# Side-chain choices in an antibody against a VOC domain-containing protein

The surface this antibody Fv covers on its target, a VOC domain-containing protein, centers on a helix that mixes charged and hydrophobic side chains. A second helical segment lies to one side, with loops and a strand to the other.

Target sequence: MIEALHHIQIAMPKGQEDIARDFYCGILGFVEVPKPDVLQGRGGVWFEAGQVRLHLGVEDPFVPAKKAHPGFQVASLDKVVRELRAHDLEVSGGDDLPDLKRVYIADPFGNRIELLELL

Starting antibody: VH: EVQLVESGGGLVQPGGSLRLSCAASGFTFSEYFMNWVRQAPGKGLEWVGEILLKVIRYTTHYAESVKGRFTISRDDSKNSLYLQMNSLKTEDTAVYYCARPLTYRSAFTGKPDTGEPWGQGTTVTVSS VL: DIVMTQTPLSLSVTPGQPASISCKSSQSLVLFSGYILFNWVLQKPGQSPQRLIYEASIRASGVPDRFSGSGSGTDFTLKISRVEAEDVGVYYCMQSLDPLTFGQGTKLEIK

Every structure described here is a computed model of the complex, and every binding outcome is a prediction drawn from such models, not a measurement. Antibody residues carry the prefix H: (heavy chain) or L: (light chain) and are numbered sequentially along each chain; target residues have no prefix. Each step edits the best design so far, called the reference, and is compared with it.

## Step 1: Glutamine in place of L:Tyr35, glutamate in place of L:Leu97

Applied to the starting antibody, these edits are predicted to be highly detrimental to binding. In the reference, L:Tyr35 of CDR-L1 rests against His87, while L:Leu97 of CDR-L3 only grazes Arg82. The variant cannot be placed reliably on the target, so its contacts are unknown. Lost packing at His87 is a plausible cause, but so is the added charge. Neither edit is kept.

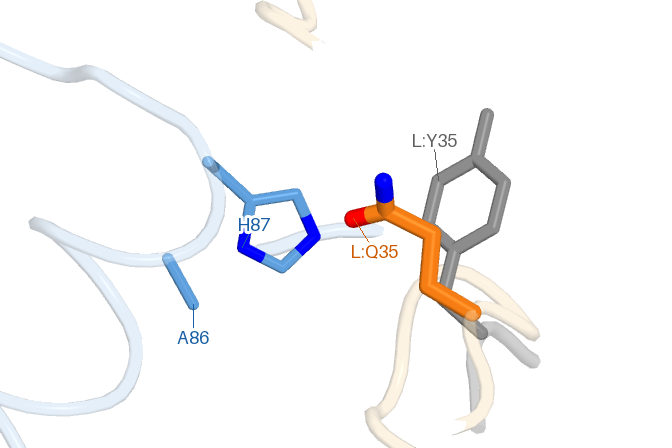
Glutamine in place of L:Tyr35 near Ala86 and His87, with the old side chain gray, the new one orange and target residues blue. In every panel, a dashed line is a polar contact in that particular model; the text follows the consensus of the predictions, so the two can differ.

## Step 2: Asparagine in place of H:Arg57, alanine in place of H:Thr103

Predicted binding, given these edits, stays about level. In CDR-H2, a hydrogen bond from asparagine to Asp96 replaces the arginine's packing and salt bridge. In CDR-H3, alanine gives up a glancing contact with Arg85, and elsewhere the L:Leu97 backbone gains a hydrogen bond to Arg82. The exchanges may roughly cancel, and the reference stands.

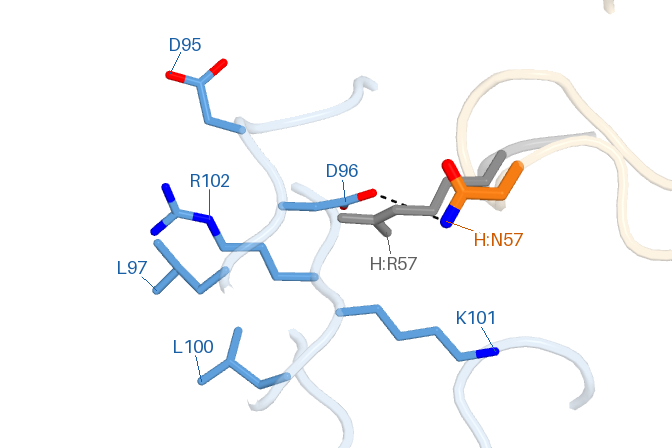
Asparagine in place of H:Arg57, with target residues including Asp96, Leu97 and Leu100.

## Step 3: Isoleucine in place of H:Glu50

What this edit does is sharply reduce predicted binding. H:Glu50 of CDR-H2 forms a salt bridge with Arg82 on the central helix, and without it no dependable arrangement of the complex emerges. Isoleucine offers neither a charge nor side-chain hydrogen bonds, which suggests that Arg82 needs its partner here. Glutamate stays.

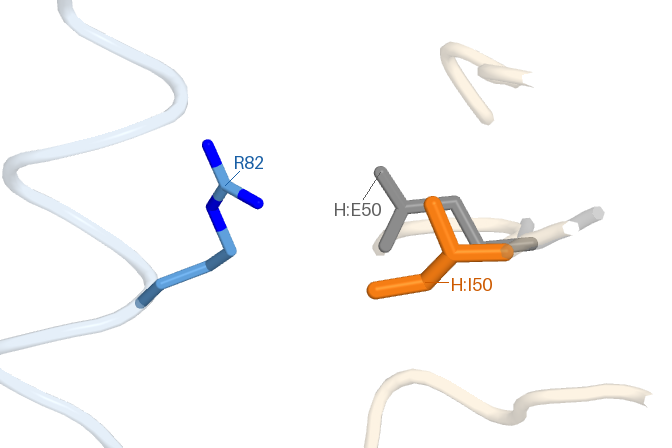
Isoleucine in place of H:Glu50, beside target Arg82.

## Step 4: Glutamine in place of H:Glu31

Applied to the reference, this edit is predicted to be beneficial for binding. The CDR-H1 glutamate holds Arg85 through a salt bridge and a backbone hydrogen bond. Glutamine keeps only the latter, but also lies against Glu90 and Val91 and hydrogen-bonds to the Val91 backbone. An amide can donate a hydrogen bond where a carboxylate cannot, and it probably sits more comfortably beside acidic Glu90.

Elsewhere, H:Arg57 gains hydrogen bonds to the backbones of Leu97 and Leu100, and L:Asp98 forms a salt bridge with Arg82. L:Leu31 loses its packing against His87, and L:Ser33 its backbone bond to Gly26. This variant becomes the reference.

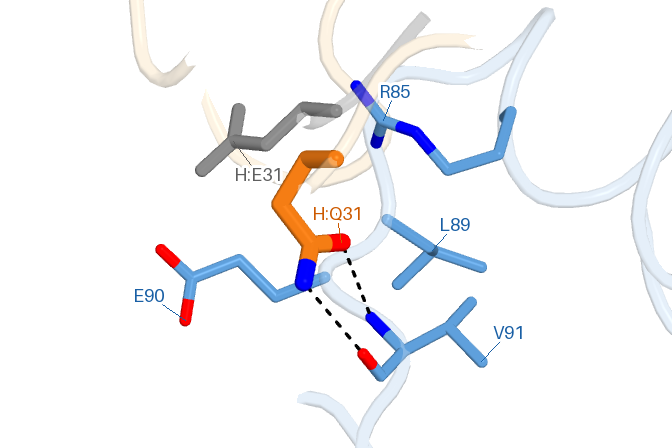
Glutamine in place of H:Glu31, with target Arg85, Leu89, Glu90 and Val91.

## Step 5: Leucine in place of H:Ile56

Computed binding, given this edit, rises. Both isomers at this CDR-H2 position nestle against Leu77, Asp78 and Val81, and the only other change is a lost hydrogen bond from the L:Phe32 backbone to Glu83. The contacts do not explain the gain, although leucine, which branches farther from the backbone, may fit the patch better. H:Leu56 is carried forward.

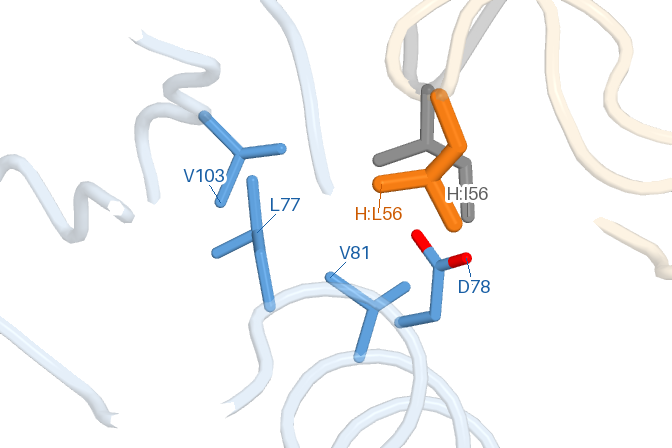
Leucine in place of H:Ile56, with target Leu77, Asp78, Val81 and Val103.

## Step 6: Leucines in place of L:Phe32 and L:Tyr35

What these CDR-L1 edits do is boost predicted binding. L:Phe32 lies against Gly29, whereas its replacement only brushes Gly26 and Gly29. L:Leu35 keeps the tyrosine's contact with His87 and adds Ala86. L:Ser33 regains its backbone bond to Gly26, and H:Phe108 gains packing against Asp22 and Ile27, while H:Arg57 loses its salt bridge to Asp96.

Smaller hydrophobic side chains may let the loop settle better against the helices, though neither edit can be credited alone. Both enter the reference.

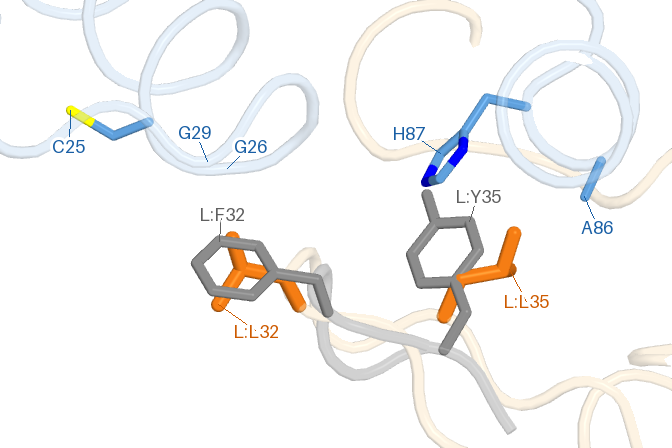
Leucines in place of L:Phe32 and L:Tyr35, with target Cys25, Gly26, Gly29, Ala86 and His87.

## Step 7: Lysine in place of H:Leu56

Applied to the reference, this edit is expected to be very harmful to binding. Leucine covers Leu77, Asp78 and Val81, but the lysine variant yields no trustworthy model of the complex. Lysine could in principle pair with Asp78, yet burying its charge beside two hydrophobic residues probably costs more than that pairing would return. Leucine stays.

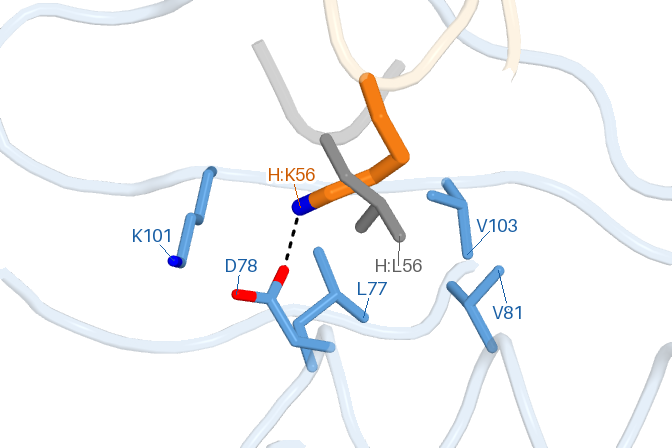
Lysine in place of H:Leu56, with target Leu77, Asp78, Val81, Lys101 and Val103.

## Step 8: Tyrosine in place of H:Leu56, glycine in place of L:Asp98

Modelled binding, given this pair, drops steeply. Tyrosine touches the same residues as leucine and adds hydrogen bonds to the backbones of Leu77 and Asp78. However, H:Leu52 leaves Asp78, and H:Arg57 trades its bonds to the target backbone for a salt bridge with Asp96. L:Asp98 only skims Arg82 in the current reference, as does glycine, while L:Pro99 gains packing there.

The bulky ring may displace CDR-H2, or glycine may loosen CDR-L3; this step cannot separate the two. Both edits are dropped.

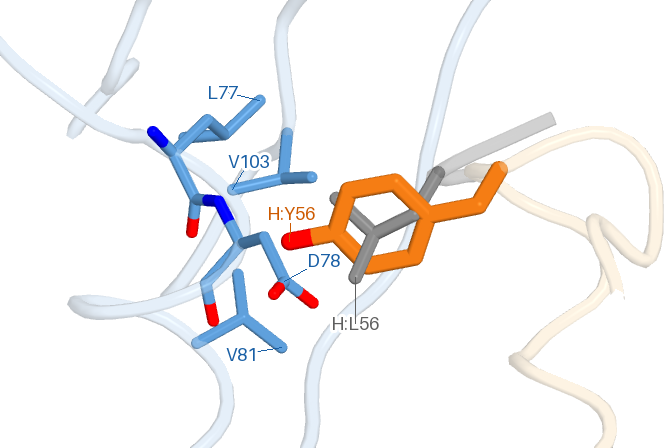
Tyrosine in place of H:Leu56, with target Leu77, Asp78, Val81 and Val103.

## Step 9: Glutamine in place of L:Pro99

What this edit does, essentially, is leave predicted binding as it was. Either residue at this CDR-L3 position makes only marginal contact with Arg82. H:Arg57 recovers its packing and salt bridge with Asp96, to no evident advantage. The reference keeps proline.

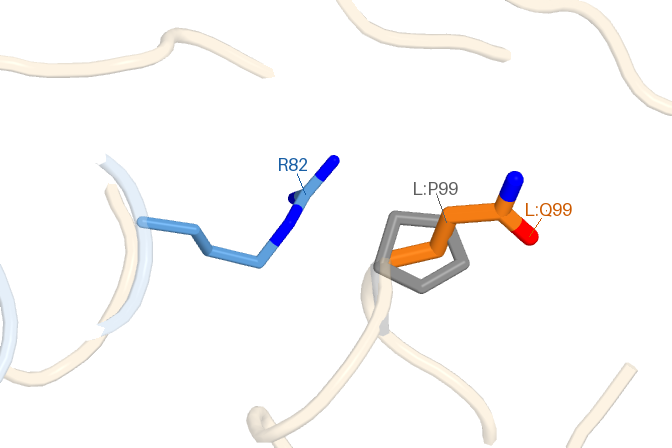
Glutamine in place of L:Pro99, near target Arg82.

## Step 10: Asparagine in place of H:Arg57, glycine in place of H:Thr103

Applied together, these edits are predicted to be roughly neutral for binding. Asparagine loses the arginine's hydrogen bonds to Leu97 and Leu100 and scarcely reaches Asp96. Glycine loses the contact that threonine now makes with Asp88.

CDR-H3 also rearranges its contacts. H:Arg105 takes over from H:Tyr104 in bonding to the Ala86 backbone, H:Tyr104 meets Arg85, H:Ala107 bonds to the His87 backbone, and H:Phe108 leaves Asp22 and Ile27. The new contacts may offset the losses. The reference is unchanged.

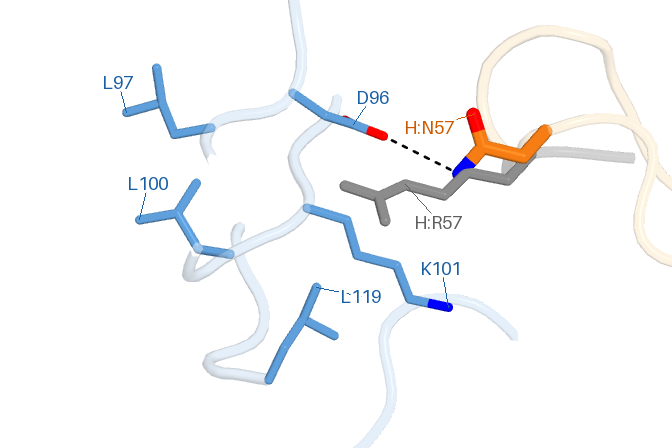
Asparagine in place of H:Arg57, with target Asp96, Leu97, Leu100, Lys101 and Leu119.

## Step 11: Aspartate in place of H:Thr103, arginine in place of H:Phe108

Predicted binding, given these CDR-H3 edits, holds about level. Aspartate puts a like charge near Asp88, where threonine packs. Arginine finds no stable partner, giving up the phenylalanine's contacts with Asp22, Phe23 and Ile27. Both changes look unfavorable, and new packing between H:Arg105 and His87 hardly explains the tolerance. These two positions may simply contribute little. Neither edit is kept.

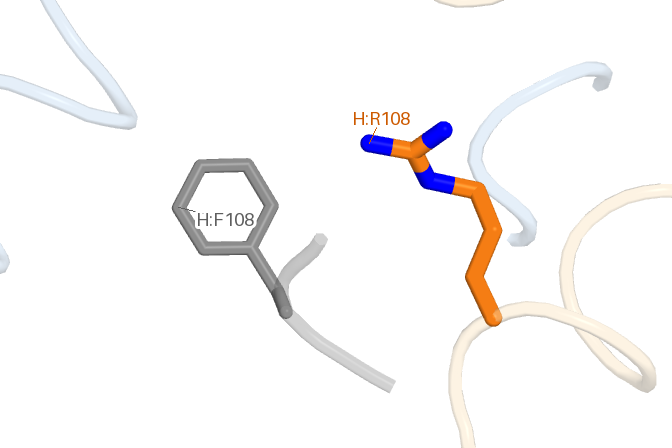
Arginine in place of H:Phe108, with the old binder laid onto the new pose and no target residue close enough to draw.

## Step 12: Aspartate in place of H:Phe33

What this edit does is greatly reduce computed binding. The CDR-H1 phenylalanine lies across Val81 and Arg82. Aspartate replaces that packing with a salt bridge to Arg82, and H:Phe108 loses touch with Ile27. Since Arg82 already pairs with H:Glu50, another carboxylate probably cannot repay the loss of a broad nonpolar surface. Phenylalanine stays.

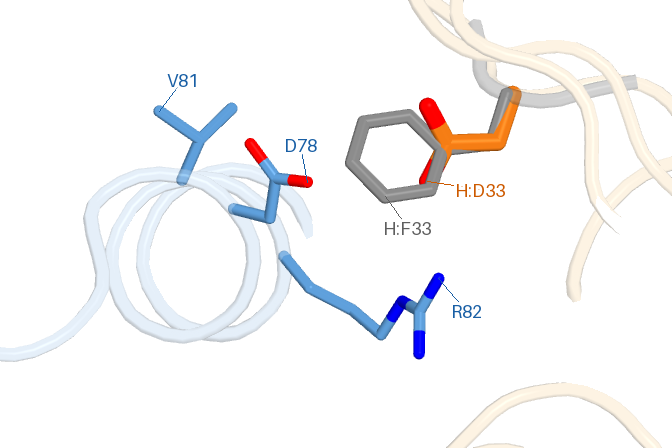
Aspartate in place of H:Phe33, with target Asp78, Val81 and Arg82.

## Step 13: Glutamate in place of L:Pro99

Applied to the reference, this edit is predicted to be about neutral for binding. Like proline, glutamate only grazes Arg82, and no salt bridge forms despite the opposite charges. Together with step 9, this suggests a tolerant position at the edge of the interface. Proline is retained.

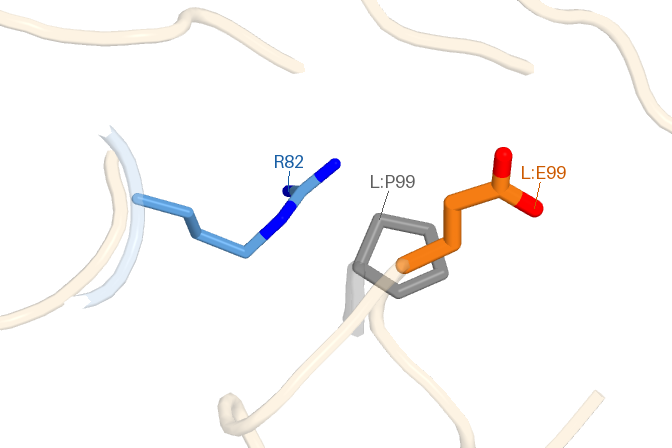
Glutamate in place of L:Pro99, near target Arg82.

## Step 14: Leucine in place of H:Val55, valine in place of H:Leu56

Expected binding, given this swap, falls sharply. H:Leu55 keeps the valine's contacts with Ser92 and Val103 and adds Val91, but H:Val56 reaches only Leu77, releasing Asp78 and Val81. A salt bridge from H:Arg57 to Asp96 and a hydrogen bond from H:Ser106 to the His87 backbone do not compensate. Poorer coverage of the helix is a likely cause, although the edits are not tested separately. Neither is kept.

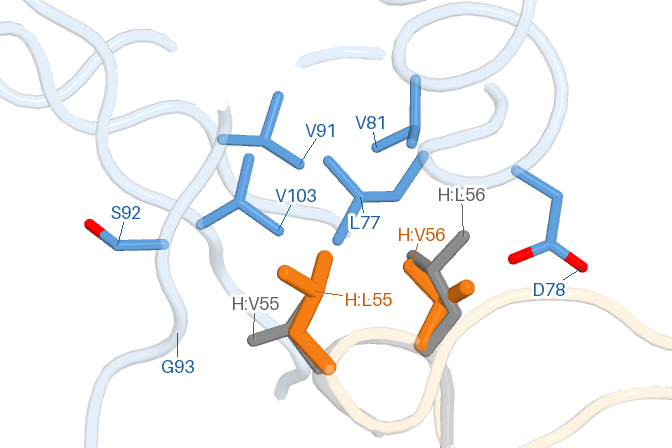
Leucine in place of H:Val55 and valine in place of H:Leu56, with target residues including Leu77, Asp78, Val81, Val91, Ser92 and Val103.

## The resulting design and what the target wants

The best design overall is the reference from step 6, carrying H:Gln31, H:Leu56, L:Leu32 and L:Leu35. It is predicted to bind far better than the starting antibody, and its interface is modelled with confidence.

Final antibody: VH: EVQLVESGGGLVQPGGSLRLSCAASGFTFSQYFMNWVRQAPGKGLEWVGEILLKVLRYTTHYAESVKGRFTISRDDSKNSLYLQMNSLKTEDTAVYYCARPLTYRSAFTGKPDTGEPWGQGTTVTVSS VL: DIVMTQTPLSLSVTPGQPASISCKSSQSLVLLSGLILFNWVLQKPGQSPQRLIYEASIRASGVPDRFSGSGSGTDFTLKISRVEAEDVGVYYCMQSLDPLTFGQGTKLEIK

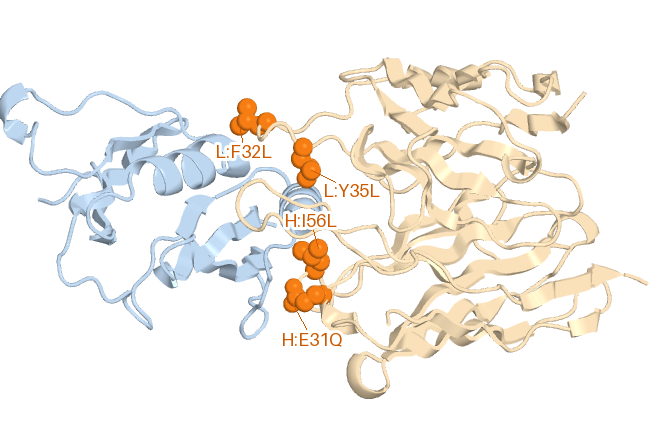
The whole final complex, with the target pale blue, the binder pale orange and side chains that differ from the start as orange spheres.

Above all, the predictions favor a close fit to the central helix: an acid at H:50 to pair with Arg82, an aromatic ring at H:33 over Val81 and Arg82, and leucine at H:56 across Leu77, Asp78 and Val81. They also favor a neutral amide at H:31, beside Glu90 and the Val91 backbone. In CDR-L1 they prefer leucines at L:32 and L:35, judged as a pair, with the latter covering Ala86 and His87. Positions H:57, H:103, H:108 and L:99 tolerate the replacements tried.

The predictions argue against a hydrophobic replacement for H:Glu50 and against charged residues in place of H:Phe33 or H:Leu56. Less certainly, because the edits come in pairs, they disfavor a bulkier or shorter side chain at H:56 and glutamine at L:35. In these models, an added salt bridge or hydrogen bond does not make up for lost packing around Asp78, Val81 and Arg82.